How does a binder grip a surface with few large side chains to hold? This site on free methionine-R-sulfoxide reductase is rich in glycine, alanine and threonine, so much of it offers only methyl groups, hydroxyls and backbone. The starting design is an 83-residue minibinder that meets it mainly through β-strands.

Target sequence: MYDFRPDAALPKPELYRDLLQAADALTENEPDAIANMANVAALMAEYLPHLNWAGFYRVVGDELILGPFIGRPACIRIAMGAGVCGTAAATATTQLVEDVHAFPGHIACDAASRSELVVPVRKGAGVVAVIDLDSPELARFDAEDAAGIEALAEMLSHRI

Starting binder: EVDYSKVTSAELIPPTKGKGNFDLYAFIVSFEDDDNEYAIALIERKGKYYYIEVNIKTGIQVAHEEISKEEFEEILKILEEKQ

A model of the two together, with the target as the first chain:
């Protein structure tokens, strides 16, 4: 039984260090990608305040297909290159979006979402998934969130 | 519009190739007299062609456009030559 206890009073770098440590412990001996994504989605939702959605989209062919998540029902399929998630996957870059309503081509899977952070997960040469975080607050995510989730994505490159 | 004649380097990001009928080519690209790096993705999907450009340093999406097949092929040729 794991016993991870987030401390939201921590500065973001330390909060993400604790999140990464918990995710590493939960995933290091589990070969199943779905199980690992499910547990990591739960950890992100537990550790990170003011989210309305935390989870994954998986790259399958020319699409991103909904993976494990915490939140309200979401878009099932997103075309490669479409929306914030599709852009992150196609370019293999982090998308840090202060206002989703100002993002050209935004796909509104949940009307409550106002800001979004999407980070690609690579496995070998290609992007295999994106980590997607939504918040009902404008500009919820900053460079410290991006760096923290990028470190998580780097660890997950060997776990999903 | 971007002047691709000013590309000084392009490094192919190993492509995310999916099964089925689509192509994706992604490059990290530098331009003369510009200290930024850009990620450019060229996508063919279901007979349509798309161009995406992101400034990696700032995270800003510079372009996200449907383009012609001819334009897609021209840009791809230029970037492959600079690789």
């Amino acid at each position: 039984m794991y016993d991870f206890r987030p401390d939201a009073a921590l500065p973001k770098p330390e909060l993400y260090r604790d999140l990464l440590q918990a995710a590493d412990a939960l995933t290091e001996n589990e070969p199943d990608a779905i199980a690992n994504m499910a547990n990591v989605a739960a950890l992100m939702a537990e550790y990170l305040p003011h989210l309305n959605w935390a989870g994954f989209y998986r790259v399958v062919g020319d699409e991103l297909i909904l993976g494990p998540f915490i939140g309200r029902p979401a878009c099932i399929r997103i075309a490669m290159g479409a929306g914030v998630c599709g852009t992150a996957a196609a370019t293999a870059t982090t998308q840090l979006v202060e206002d989703v309503h100002a993002f050209p081509g935004h796909i509104a899977c949940d009307a409550a979402s106002r800001s979004e952070l999407v980070v690609p997960v690579r496995k070998g040469a290609g992007v295999v998934a994106v980590i997607d975080l939504d918040s009902p607050e404008l500009a919820r995510f900053d460079a410290e969130d991006a760096a923290g989730i990028e470190a998580l994505a780097e660890m997950l490159s060997h776990r999903i | 519009e971007v002047d691709y004649s000013k590309v000084t380097s392009a490094e192919l990001i190993p492509p995310t190739k999916g099964k089925g009928n689509f192509d994706l080519y992604a490059f990290i690209v530098s331009f003369e007299d510009d200290d930024n790096e850009y990620a450019i993705a060229l996508i063919e999907r279901k007979g349509k062609y798309y161009y995406i450009e992101v400034n990696i340093k700032t995270g800003i999406q510079v372009a996200h456009e449907e383009i012609s097949k001819e334009e897609f092929e021209e840009i791809l040729k230029i970037l492959e030559e600079k690789q």

All structures here, and all verdicts on whether binding rises, falls or holds, are computed rather than measured. Each mutant is made from the best binder so far, called the template, and compared with it. Mutations are always in the binder.

Problem: The Lys19→Asp/Phe22→Tyr/Arg45→Lys mutant and the template bind the target about equally. True or false?

Solution: False; the mutant is predicted to bind worse and is dropped. Tyr22 gains a hydrogen bond to the backbone of target Gly61 but loses phenylalanine's contact with target Met80. Lys45 keeps the salt bridge to target Asp62, yet lacks arginine's bond to that residue's backbone and its contact with target Ala79. Position 19 had little contact to lose. The losses at 22 and 45 are both plausible causes.

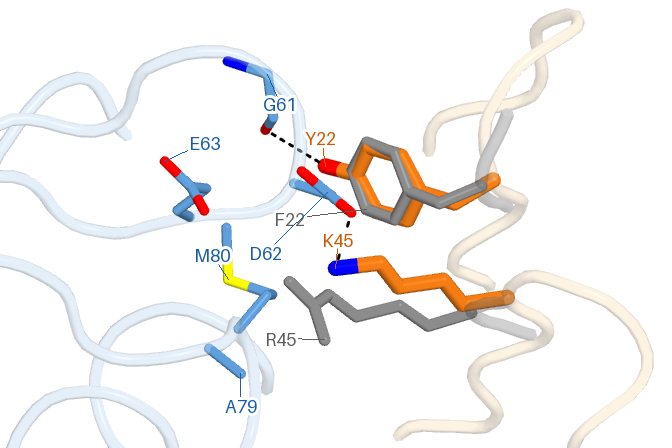
Phe22→Tyr and Arg45→Lys near target Gly61, Asp62, Ala79 and Met80, with old side chains gray, new ones orange and target residues blue. These views use one predicted model apiece and draw its polar contacts as dashes; the text counts only contacts that most of the models share.

Problem: If Phe22→Leu/Arg45→Gln/His64→Val went into the binder, would the complex be more or less stable?

Solution: Far less stable, by prediction, so the template stays. The mutant cannot be placed reliably, leaving only the old contacts to reason from. Glutamine lacks the charge that pairs with target Asp62, valine's side chain cannot hydrogen-bond to the backbone of target Gly81, and leucine offers target Met80 no aromatic ring.

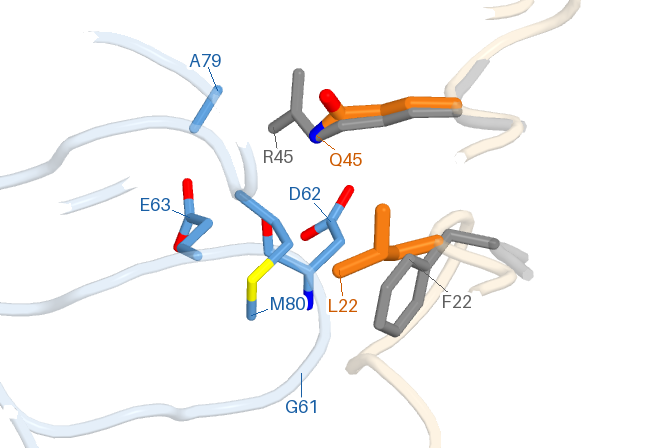
Arg45→Gln and Phe22→Leu, overlaid on the template's pose, near target Asp62, Ala79 and Met80.

Problem: What is the expected binding outcome of Gly59→Lys?

Solution: Probably unchanged binding, and the mutation is not kept. Glycine only grazes target Gln95, whereas lysine lies against target Thr94 and Leu96. The cost of restraining a flexible side chain may cancel the added packing.

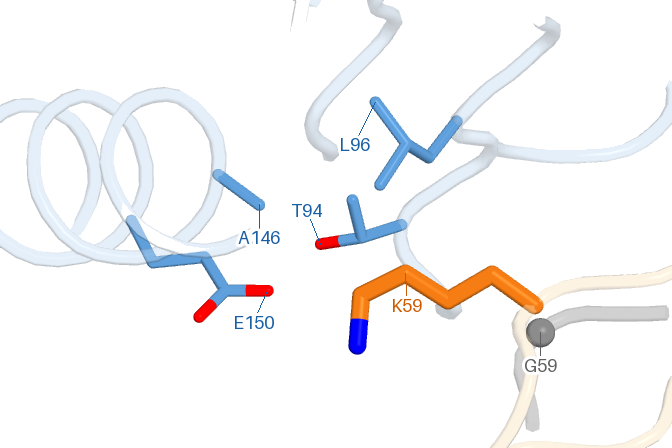
Gly59→Lys with target Thr94, Leu96, Ala146 and Glu150.

Problem: Assuming the His64→Tyr mutant were built, would it beat the template at binding?

Solution: Probably not; it is predicted to fall short, and histidine stays. Tyrosine rests on target Ala82 but gives up the hydrogen bond to the backbone of target Gly81. Binder Arg45 also trades its salt bridge and hydrogen bond with target Asp62 for a bond to the backbone of target Met80. The larger ring seems to disturb polar contacts beyond its own.

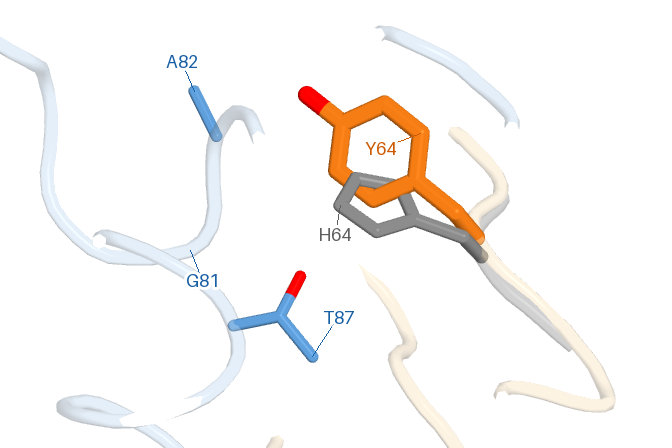
His64→Tyr beside target Gly81, Ala82 and Thr87.

Problem: What's the binding outcome of Gln61→Thr?

Solution: A predicted improvement, and this mutant becomes the template. Binder position 61 stays against target Phe103 while its hydrogen bond moves from target Thr87 to Gln95. Binder His64 now bonds to that Thr87, and binder Val54 meets target Thr93. Threonine is short and suits a strand, so it may let the sheet settle closer.

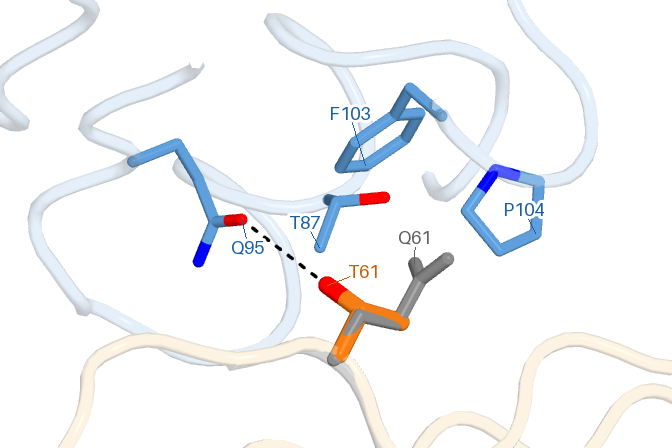
Gln61→Thr among target Thr87, Gln95, Phe103 and Pro104.

Problem: With Thr61 in the binder, would Gly59→Lys leave it binding any differently from the template?

Solution: No, the modelled binding is essentially the same, and glycine stays. Lysine again reaches target Thr94 and Leu96, which suggests that this extra contact is worth little alone.

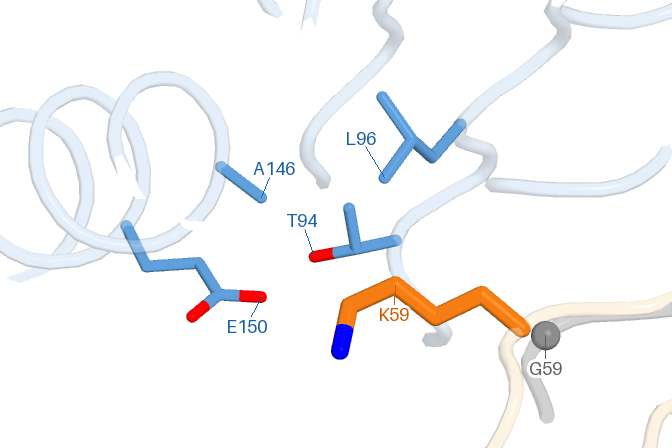
Gly59→Lys near target Thr94, Leu96, Ala146 and Glu150.

Problem: The Phe22→Ala/Leu24→Tyr/Ile43→Val mutant and the template bind about equally. True or false?

Solution: False; computed binding is far worse, and the mutant is discarded. Ala22 makes no lasting contact where phenylalanine covered the target's Asp62 and Met80. Tyr24 lies on target Met80 instead of Ala90, and Val43 only brushes that methionine. Binder Arg45 also stops packing against target Asp62, although binder Ala39 gains target Thr91. Losing the ring at 22 is a likely contributor, but its effect is not isolated.

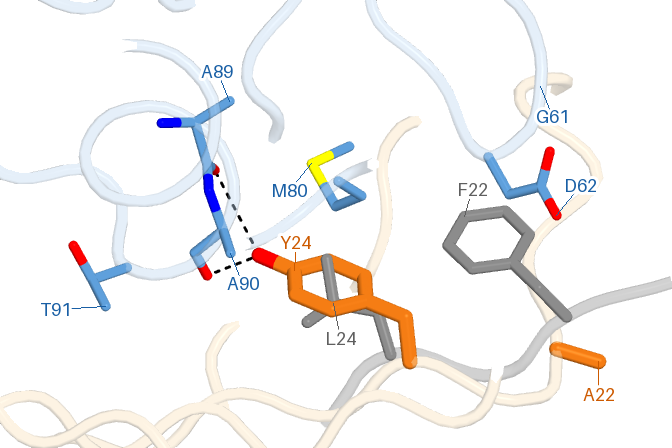
Leu24→Tyr and Phe22→Ala with target Gly61, Asp62, Met80 and Ala90.

Problem: If Lys17→Met/Gly59→Lys/His64→Asn went into the binder, would the complex be more or less stable?

Solution: More stable, as modelled, and all three enter the template. Asn64 does histidine's job with a smaller side chain, bonding to the target's Gly81 backbone and Thr87 while touching its Pro104. Met17 skims target Gly61 and Met80, where lysine had no steady contact, and Lys59 meets target Thr94 and Leu96. Elsewhere, binder Pro15 settles on target Ala90 and Ala92, and binder Ala39 on target Thr91, while binder Arg45 loses its packing against target Asp62. Lys59 was neutral alone, so the gain may come from the other mutations or from the combination.

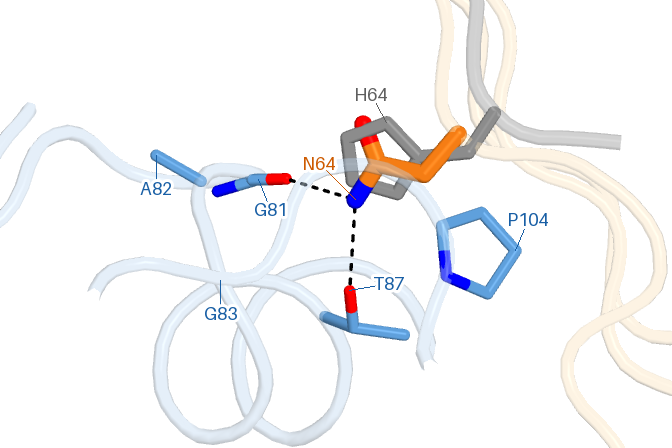
His64→Asn beside target Gly81, Thr87 and Pro104.

Problem: What is the expected binding outcome of Phe22→Tyr/Ala41→Ser/Thr61→Met?

Solution: Binding is expected to be greatly diminished, so the template stands. No trustworthy arrangement of the complex emerges. Methionine cannot replace the threonine hydroxyl that bonds to target Gln95, and the other mutations add hydroxyls beside the target's nonpolar Met80 and Ala90. Any of these could be costly.

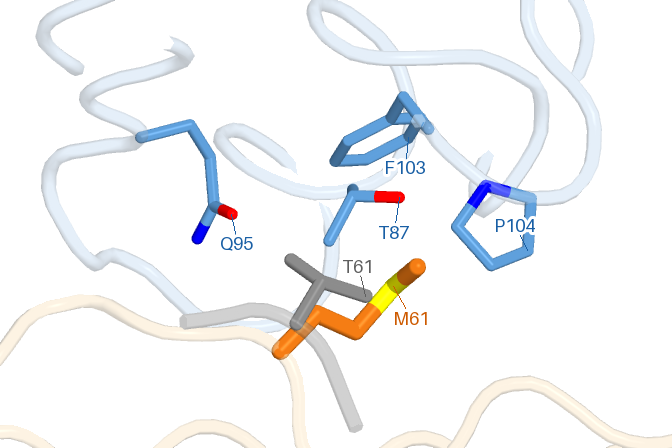
Thr61→Met with target Thr87, Gln95, Phe103 and Pro104.

Problem: Assuming the Pro14→Tyr/Lys59→Gly/Asn64→Met mutant were built, would it beat the template?

Solution: Probably not; its predicted binding is weaker, and it is set aside. Met64 fits against target Thr87, Phe103 and Pro104 but makes neither of asparagine's hydrogen bonds. Gly59 gives up target Leu96. Tyr14 leaves target Ala125 for Gly126 and bonds to the backbone of target Ala89 and Ala90, while binder Pro15 slides from target Ala90 and Ala92 to Ala125. The new contacts apparently fail to repay the lost ones.

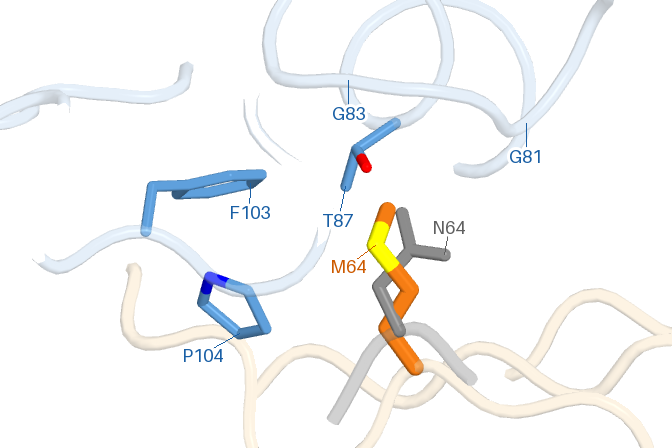
Asn64→Met among target Gly81, Thr87, Phe103 and Pro104.

Problem: What's the binding outcome of Leu24→Ala/Ala39→Gly/Ile52→Ala?

Solution: A large predicted reduction, with no dependable placement on the target, so none is kept. In the template, these side chains together cover target Met80, Gly81, Ala90 and Thr91. Trimming them all probably leaves gaps that the mostly small target residues cannot fill.

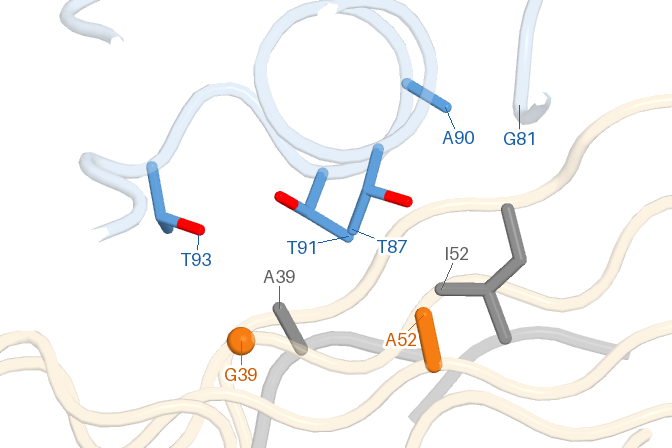
Ile52→Ala and Ala39→Gly near target Gly81, Ala90 and Thr91.

Problem: Would Pro15→Tyr/Val54→His/Asn64→Trp leave the binder binding any differently from the template?

Solution: Yes, more weakly according to the prediction, and the template stays. Tyr15 exchanges target Ala90 and Ala92 for Met80, Gly126 and Val127. His54 loses target Thr91 but bonds to the target's Gln95 and Thr94 backbone. Trp64 keeps asparagine's hydrogen-bond partners, and binder Lys59 gains a salt bridge to target Glu150. These contacts do not explain the decline, though three bulkier side chains may fit with strain.

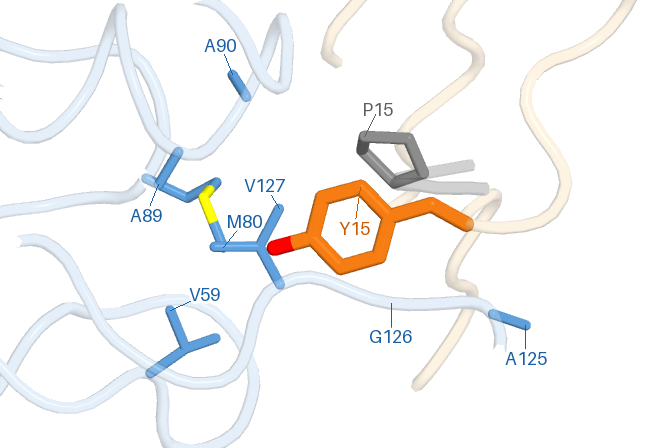
Pro15→Tyr with target Met80, Ala90, Gly126 and Val127.

Problem: The Glu32→Lys/Val54→Thr/Val62→Leu mutant and the template bind about equally. True or false?

Solution: False; the mutant is predicted to bind better and becomes the template. Thr54 has nearly valine's shape, but trades packing against target Thr91 and Thr93 for a hydrogen bond to target Gln95. Leu62 comes into faint contact with target Pro104, position 32 remains without a steady partner, and binder Lys59 reaches target Ala146. A hydrogen bond gained without added bulk is an attractive explanation, though Thr54 is not tested alone.

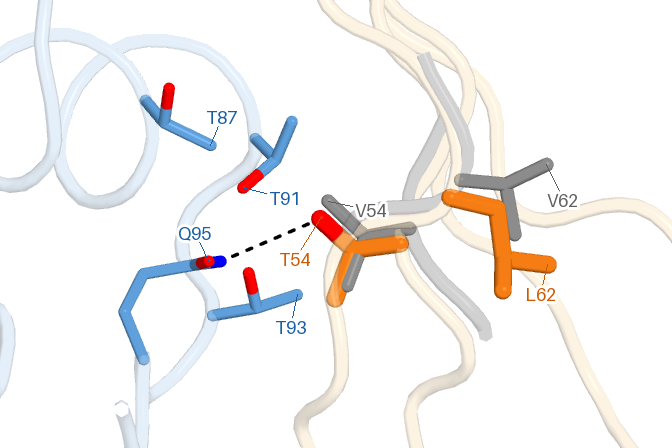
Val54→Thr and Val62→Leu with target Thr87, Thr91, Thr93 and Gln95.

Problem: If Leu24→Phe/Ile43→Val/Thr61→Val went into the binder, would the complex be more or less stable?

Solution: Much less stable in the computation, and the mutant is rejected. Its position on the target is too uncertain for contacts to be read. Val61 mimics threonine's shape without the hydroxyl for target Gln95, while Phe24 and Val43 may spoil the fit around target Met80 and Ala90.

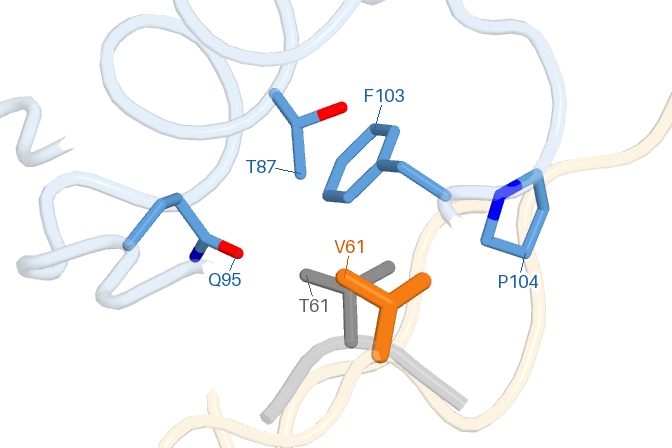
Thr61→Val near target Thr87, Gln95, Phe103 and Pro104.

Problem: What is the expected binding outcome of Pro14→Ala/Pro15→Ala/Ile56→Leu?

Solution: Diminished binding is expected, so the template is retained. Ala14 hardly reaches target Ala125, and Ala15 loses proline's hold on target Ala90 and Ala92. Leu56 sits more firmly on target Thr93, and binder Arg45 switches its bond from the backbone of target Met80 to that of Asp62. The prolines may help both by packing and by stiffening their loop.

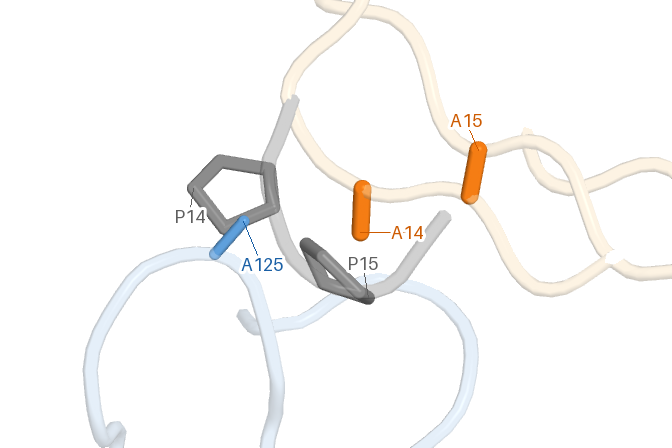
Pro15→Ala and Pro14→Ala near target Ala125, with the template overlaid on the mutant's pose.

The best design overall carries Lys17→Met/Glu32→Lys/Val54→Thr/Gly59→Lys/Gln61→Thr/Val62→Leu/His64→Asn. It is predicted to bind far better than the start, and its interface is modelled with confidence.

Final binder: EVDYSKVTSAELIPPTMGKGNFDLYAFIVSFKDDDNEYAIALIERKGKYYYIETNIKTKITLANEEISKEEFEEILKILEEKQ

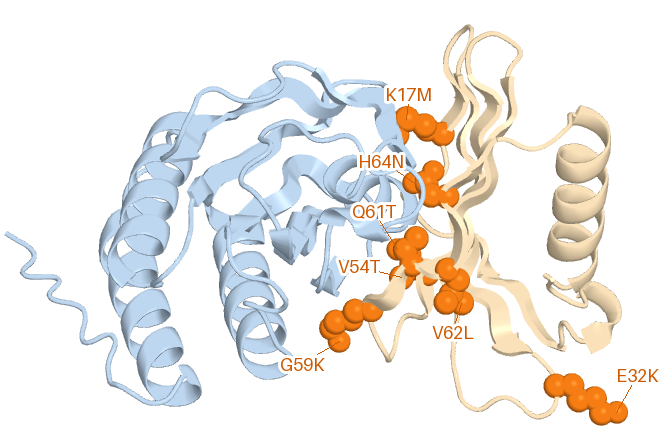
The whole final complex, with the target pale blue, the binder pale orange and side chains that differ from the start as orange spheres.

What, then, does this target want? The predictions favor compact hydrogen-bonding side chains: binder Thr54 and Thr61 facing target Gln95, and binder Asn64 bridging the target's Gly81 backbone and Thr87. Of these, only Thr61 shows its benefit as a single mutation.

They also favor a nonpolar cover from binder Phe22, Leu24, Ala39, Ala41 and Ile52 over target Met80, Gly81, Ala90 and Thr91. Binder Pro14 and Pro15 extend it to target Ala125 and Ala92, and binder Arg45 supplies a hydrogen bond to the target's backbone. Binder Lys59 ends up bonded backbone to backbone with target Leu96, although introducing lysine alone brings no predicted gain.

Judging mostly from combined mutations, the predictions argue against trimming the nonpolar cover, replacing the prolines or Arg45, removing the hydroxyl at binder position 61, and putting a large aromatic or a purely nonpolar side chain at binder position 64.